Mutational analysis of a minibinder against a VOC domain-containing protein

Target sequence: MEQSIQAWLNVKSSRKALEFYKQAFSAIETYCLDMGDDGVVAKLSVVGAEFWIGEESPDHKNFSPESLGGATTRMVLITDSPEKLFDRALKAGASQIFPVSTAHGWKLGRVVDPFGHHWEIGHPVEN

Starting binder sequence: EEKERVVMKADNVKLVQRGDILTVYIRGKTREIDLSDPEAIEQLLPDLERAILPNFPGPAEEGSYYLKRVLSKAAKR

Predicted starting complex, target first:
């Protein structure tokens, strides 16, 4: 088994989050436990990069950004088409933090999704 | 007038509730259990755990917690 690190994003509405990530990032659902009103636990793949989503579980100290009033991490989505993916995220319901622009060695924009997770979308640039 | 609802769905597993009757589909086999009978729920849980937990991405304890919570909520309806 090859070593990897994968994020698990906690949200208040995991079913809505699943729909959002499929629309915004063309995420492919590779695992799903659907619990009806209790939400979902799902594994998503975005061009081979995997992450998890699930309903927050405060009893296990797994809090959503909505519950904390902010996120403790941000996701960096590396893509050669940042404007296209940024615009899709907005159309799917994310809010712009800053538009795609080039500075400090990166072409990068930032959105916050409806569940409070932040996504920086872009790629490094040549000097 | 009892409405049917999907209580749980995963690969090769589906639980459908209508009133106090839970229809359990596991790997193509079907059975019904009476949610008003606590012993029926207790006997179902190990079978459900065997079907779900091997593929659950987190600790087995967390997966079992979700299964217990779903069954408990279904029984209260």
């Amino acid at each position: 088994m090859e070593q990897s690190i994968q994020a698990w994003l906690n949200v208040k509405s995991s079913r809505k989050a699943l729909e959002f990530y499929k629309q915004a990032f063309s995420a492919i659902e590779t695992y799903c436990l659907d619990m009806g009103d209790d939400g979902v636990v799902a594994k998503l793949s975005v061009v081979g990069a995997e992450f998890w989503i699930g309903e927050e579980s405060p009893d296990h100290k797994n809090f959503s950004p909505e519950s904390l009033g902010g996120a403790t991490t941000r996701m960096v989505l590396i893509t050669d088409s940042p404007e296209k993916l940024f615009d899709r995220a907005l159309k799917a319901g994310a809010s712009q933090i800053f538009p795609v622009s080039t500075a400090h060695g990166w072409k990068l924009g930032r959105v916050v999704d409806p569940f409070g997770h932040h996504w920086e979308i872009g790629h490094p640039v040549e000097n | 007038e009892e409405k049917e609802r999907v209580v749980m769905k995963a690969d090769n597993v589906k639980l459908v509730q209508r009133g106090d009757i839970l229809t359990v589909y596991i790997r193509g086999k079907t059975r019904e259990i009476d949610l008003s009978d606590p012993e029926a729920i207790e006997q179902l849980l190990p079978d459900l755990e065997r079907a779900i937990l091997p593929n659950f991405p987190g600790p087995a304890e967390e997966g079992s917690y979700y299964l217990k919570r779903v069954l408990s909520k279904a029984a209260k309806r």

The site on the VOC domain-containing protein lay mainly on β-strands, where target W8, Y31, L33, M35, V41 and W52 offered a hydrophobic surface bordered by D34, D37 and D38. The 77-residue binder met it with its first strand, two helices and the loop between them. All structures and binding outcomes here were predicted in silico, not measured. Each mutant was built on, and compared with, the best binder up to that point (the reference), initially the starting design.

The M8S/K9Y mutant was predicted to bind far less avidly than the reference. In the binder's first strand, M8 had packed against target L33, and K9 had formed a backbone hydrogen bond with target D34. The mutant could not be placed reliably on the target. Serine may have been too small and polar to cover the leucine, although the two mutations were not separated.

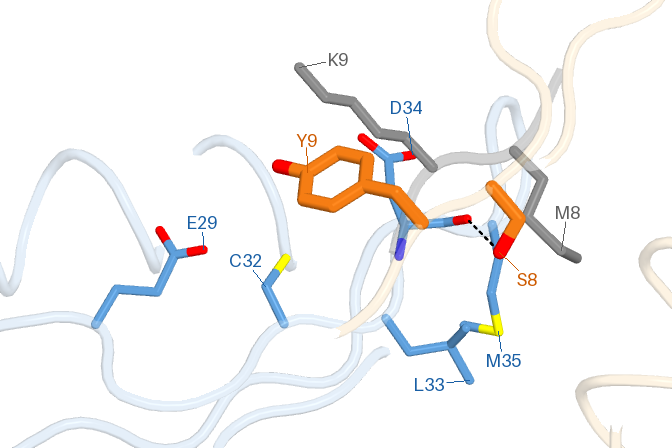
M8S/K9Y near target L33, D34 and M35, with old side chains in gray, new ones in orange and target residues in blue. In every panel, a dashed line is a polar contact in that particular model; some don't hold up in repeat predictions, and the text doesn't count them.

Taken as a pair, P57V/R69Q appeared to disfavor binding in the prediction. P57, in the binder's loop, had rested against target W8, Y31, V41 and W52, while R69, in the second helix, had formed a salt bridge with target D38. No dependable model of the complex emerged. Valine lacks the ring that suits proline to aromatic surfaces and glutamine lacks the charge of arginine, so either could have contributed.

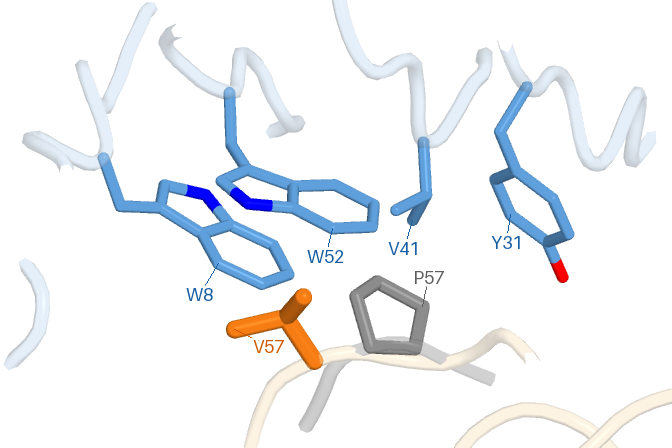
P57V with target W8, Y31, V41 and W52.

The R5K/A10L form was expected to grip the target about as tightly as the reference. In the first strand, K5 kept the salt bridge that R5 had made with target D37. L10 touched target L33, as alanine had, and also reached target Y31, but binder N55 lost its contact with that tyrosine. One contact may simply have replaced another, and the mutations were not retained.

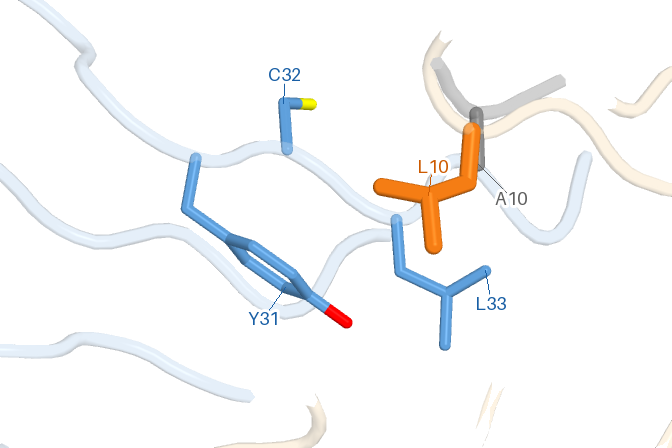
A10L with target Y31, C32 and L33.

The K9R/E62Q mutant was computed to bind much as the reference did, and was not carried forward. R9 preserved the hydrogen bond to target D34, which ran between backbones and did not use the side chain. At position 62 in the second helix, glutamate and glutamine both only grazed target S57 and N62, so removing the charge disturbed little in this background.

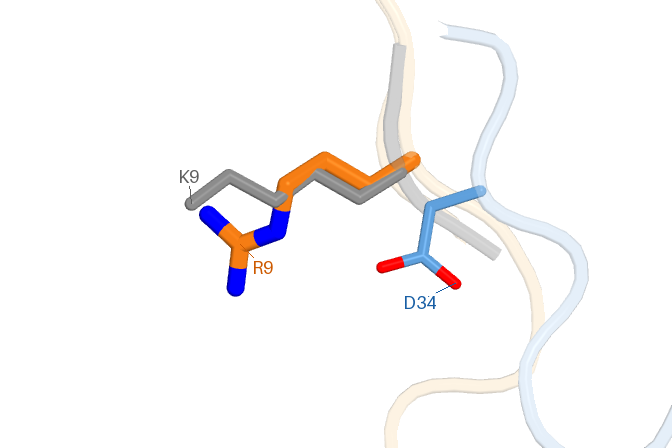
K9R with target D34.

With N55V/K73L, predicted affinity was lowered. N55, in the binder's first helix, had lain against target Y31, and K73, in the second, had packed on and formed a salt bridge with target D38. The mutant's placement was uncertain. Leucine cannot pair with a carboxylate, and β-branched valine is poorly suited to helices, giving two possible explanations.

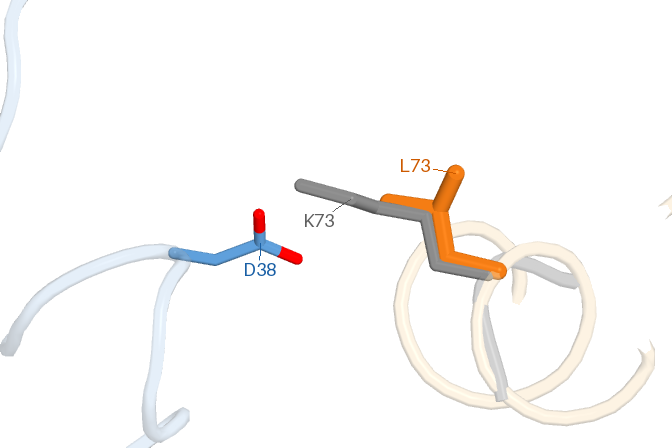
K73L with target D38, the mutant overlaid on the earlier design's pose.

The P57T/V70F variant was modelled as binding less avidly than the reference. Threonine brought a hydroxyl to the loop position facing the target's aromatic residues, and phenylalanine added bulk in the second helix, where V70 had packed against target M35. Poorer loop packing or crowding was conceivable, but the modelled complex was too uncertain to decide between them.

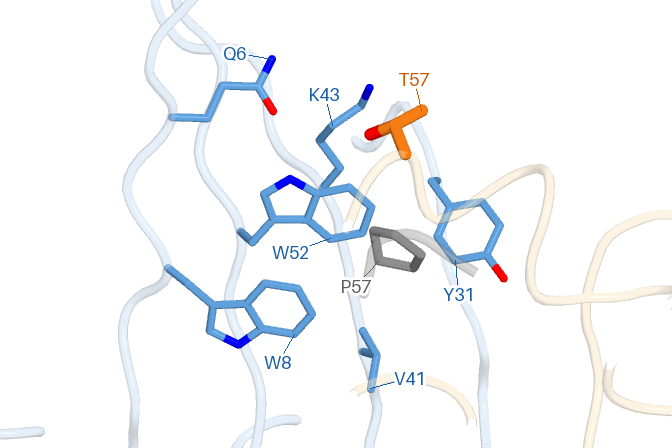
P57T with target W8, Y31, V41 and W52.

Together, I52S/N55Y appeared to reduce predicted binding. Both mutations lay in the first helix, where I52 had contacted target L33 and N55 had contacted target Y31. No reliable binding geometry was obtained. Serine removed a hydrophobic partner of the leucine, a plausible cost, whereas the effect of the tyrosine could not be read from this pair.

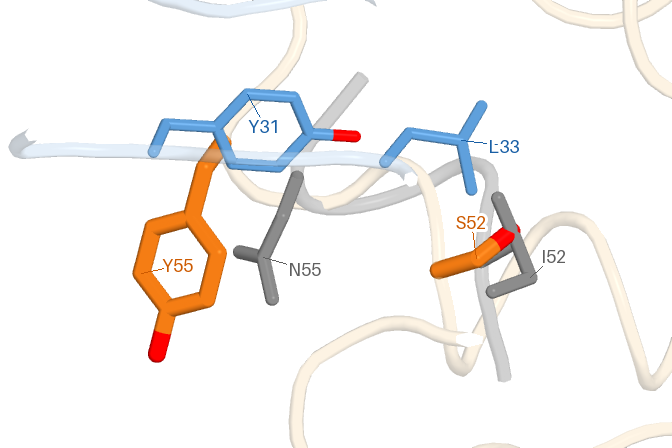
I52S/N55Y with target Y31 and L33.

The M8Y/K9E form was predicted to hold the target far less tightly, and its position on the target was unresolved. A rigid ring had replaced the flexible methionine against target L33, and a negative charge now sat beside target D34. Steric mismatch and repulsion might each have hindered pairing of the binder's strand with the target's.

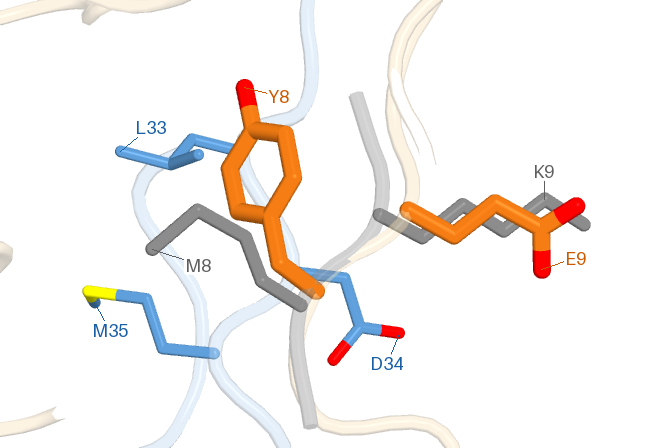
M8Y/K9E with target L33, D34 and M35, the mutant overlaid on the earlier design's pose.

The N55Y/Y66M mutant was expected to bind far more avidly, and it became the reference. Y55 packed on target Y31, as asparagine had, and M66 in the second helix kept the former tyrosine's contacts with target M35 and V41. The differences appeared nearby: binder M8 gained target M35, and binder F56 gained target Y31 and W52, while binder P57 lost target V41. A slimmer, flexible residue at 66 may have let the hydrophobic surfaces settle together, though neither mutation was tested alone. The result also pointed to I52S as the likelier liability in the earlier pair containing N55Y.

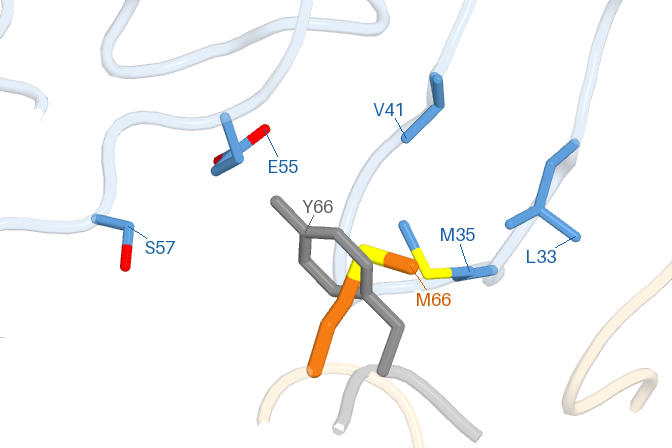
Y66M with target L33, M35 and V41.

With R5M/P57R, computed affinity fell sharply. M5 made no stable contact in place of the salt bridge to target D37. R57 still touched target W52 but lost target W8 and brought its positive charge close to target K43. Binder E62 gained a hydrogen bond to target S57, but the recently acquired contacts of binder M8 and F56 disappeared. A lost ion pair, repulsion and looser packing could all have contributed.

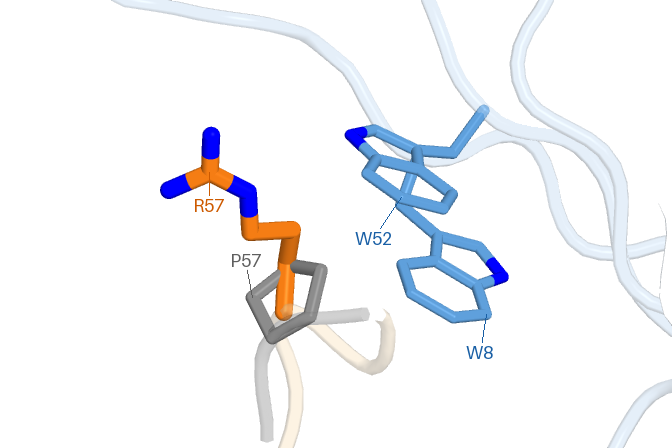
P57R with target W8 and W52.

The Y55H/K73R variant was predicted to bind more avidly than the reference and replaced it. H55 kept a ring against target Y31. R73 maintained the salt bridge with target D38, though without the packing that lysine had provided. Arginine's guanidinium group is well suited to a carboxylate, but the contacts did not explain the gain or assign it to either mutation.

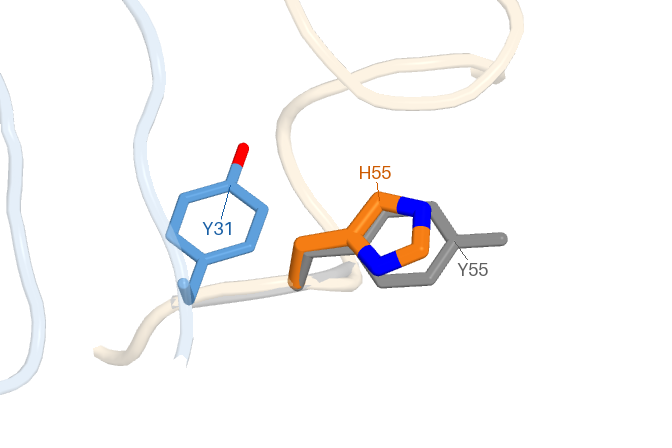
Y55H with target Y31.

In combination, M8R/R73H appeared to disfavor predicted binding strongly, and no trustworthy complex was obtained. Arginine introduced a charge where M8 had lain against the nonpolar target L33 and M35. Histidine, shorter and mostly neutral, was unlikely to sustain the salt bridge from position 73 to target D38.

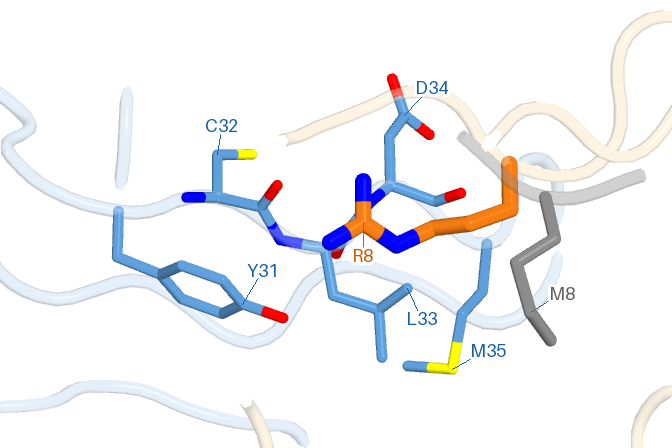
M8R with target L33, D34 and M35, the mutant overlaid on the earlier design's pose.

The V7I/K9L form was computed to grip the target far less tightly and could not be positioned with confidence. Binder V7 had only brushed target D34, M35 and G36, and K9 had bonded to D34 through its backbone, which leucine could in principle also do. These contacts did not account for so large a loss. A positive side chain near the target's acidic edge may have mattered, given the earlier tolerance of K9R.

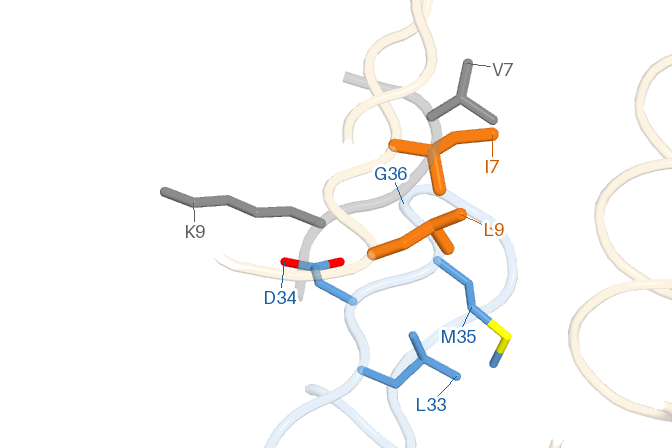
V7I/K9L with target L33, D34, M35 and G36.

The K9G/Y65H mutant was expected to bind less avidly than the reference. G9 retained the backbone hydrogen bond with target D34, although glycine generally destabilizes strands. In the reference's second helix, Y65 had packed against target H60 and hydrogen-bonded to target D59. The shorter histidine kept the packing but lost that bond, which may have explained part of the decline.

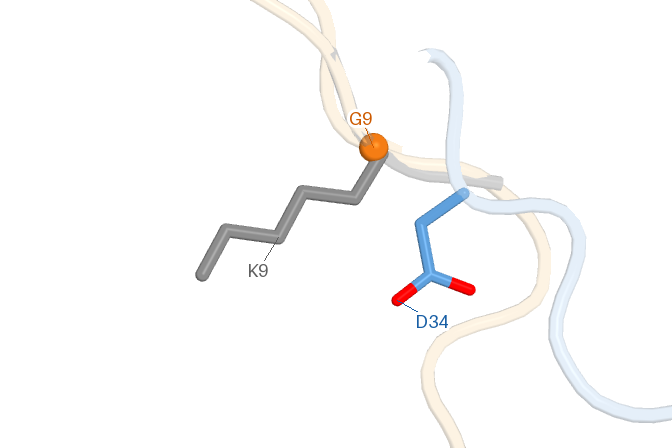
K9G with target D34.

With V16I/H55G, modelled affinity was greatly lowered. Position 16, in the binder's second strand, made no persistent target contact with either residue. G55 barely reached target Y31 and W52, where histidine had packed on Y31. Binder F56 also lost target Y31 and L33, and binder M8 lost target M35, although binder P57 regained target V41. Glycine was the likelier cause, perhaps by loosening the helix ahead of the loop, but an indirect effect of V16I was not excluded.

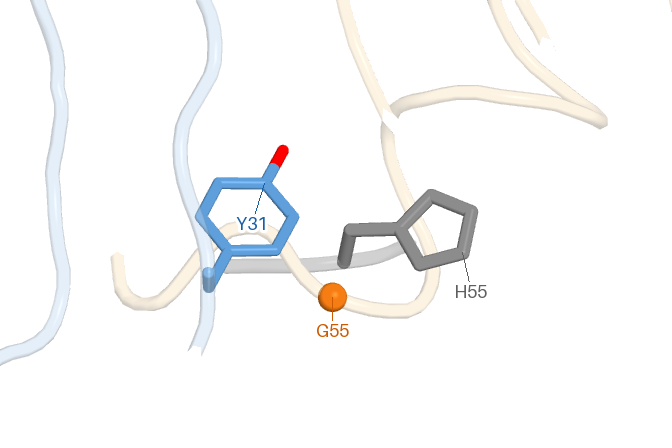
H55G with target Y31.

The E62H/Y65H variant was predicted to bind less avidly than the reference. Binder E62 had by this stage packed on target H60 and hydrogen-bonded to target N62, and H62 preserved only the packing. H65 lost the bond to target D59 and scarcely touched target H60, while binder E61 lost its own hydrogen bond to H60. The second helix thus seemed to have released much of its polar hold on this target loop.

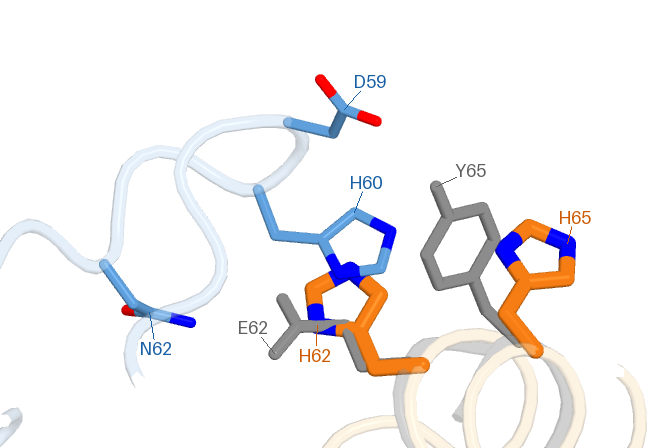
E62H/Y65H with target D59, H60 and N62.

Taken together, F56Y/Y65W appeared to weaken predicted binding. In the binder's loop, Y56 retained phenylalanine's contacts with target W8, Y31, V41 and W52 but lost target L33, and binder M66 lost target V41. The added hydroxyl may have fitted poorly in this nonpolar setting. W65 packed on target H60 but, like histidine, did not reproduce tyrosine's hydrogen bond to target D59.

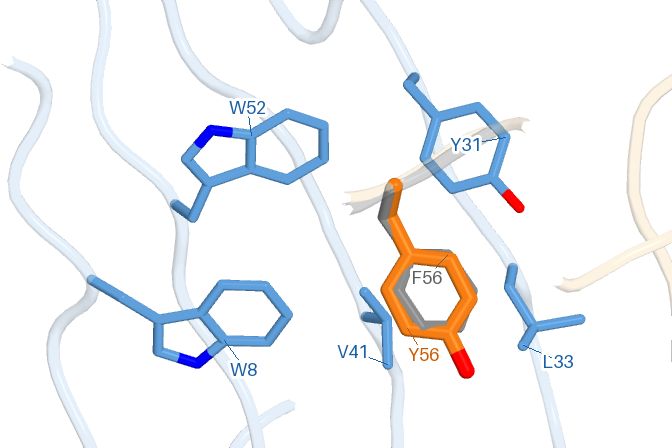
F56Y with target W8, Y31, L33, V41 and W52.

The H55S/F56M form was modelled as gripping the target about as tightly as the reference, which was kept. S55 still packed on target Y31, and M56 contacted target Y31, L33, V41 and W52, giving up only W8. A ring therefore seemed dispensable at both positions, at least in this combination. Unlike the glycine mutant, this one kept a side chain at 55 and retained the packing from position 56 onto target Y31 and L33.

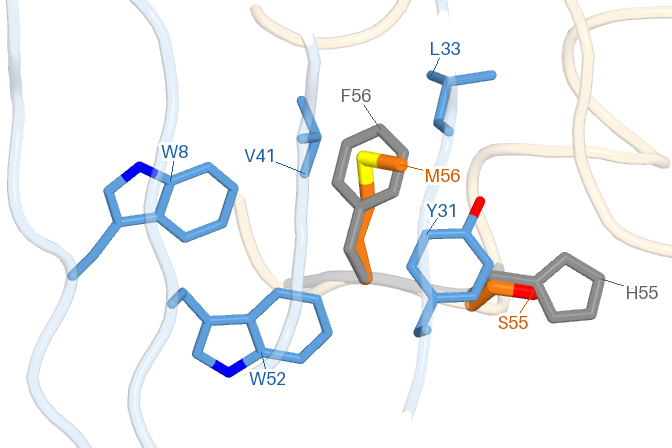
H55S/F56M with target W8, Y31, L33, V41 and W52.

The V7E/E62K mutant was expected to bind far less avidly than the reference, and its binding mode was undetermined. Glutamate introduced a negative charge where binder V7 had skimmed target D34, M35 and G36. Lysine reversed the charge of the binder residue that had engaged target H60 and N62. Repulsion from the target's aspartates or disruption at its loop could have been responsible.

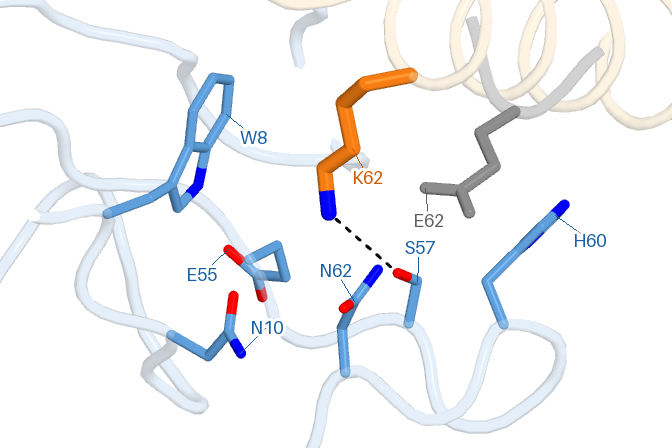
E62K with target S57, H60 and N62.

The best design overall carried N55H/Y66M/K73R relative to the start. It was predicted to bind far better than the starting design, and its interface was modelled with confidence.

Final binder sequence: EEKERVVMKADNVKLVQRGDILTVYIRGKTREIDLSDPEAIEQLLPDLERAILPHFPGPAEEGSYMLKRVLSRAAKR

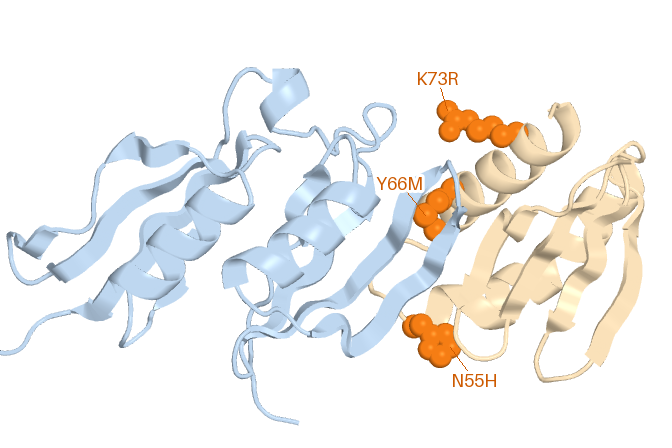
The final complex, with the target in pale blue, the binder in pale orange and side chains differing from the start as orange spheres.

Because mutations came in pairs, preferences at single positions remained inferences. The predictions favored nonpolar cover for target L33, M35 and V41, supplied by binder M8, A10, I52, F56, M66 and V70. Methionine suited positions 8 and 66, and position 56 accepted phenylalanine or methionine. Against the target's aromatic residues, the predictions favored proline at 57 and a side chain at 55 able to touch Y31, with histidine in the best design and serine tolerated alongside M56.

Around this core, the predictions favored lysine or arginine at binder positions 5 and 73, facing target D37 and D38, and at position 9, whose backbone paired with target D34. Binder E61, E62 and Y65 supplied hydrogen bonds to target H60, N62 and D59, respectively. Features to avoid, each seen only in mutants predicted to bind more weakly, were replacement of M8, P57 or Y65, serine at 52, glycine at 55, tyrosine at 56, phenylalanine at 70, acidic residues at 7 or 9, and loss of the positive charges facing the target's aspartates.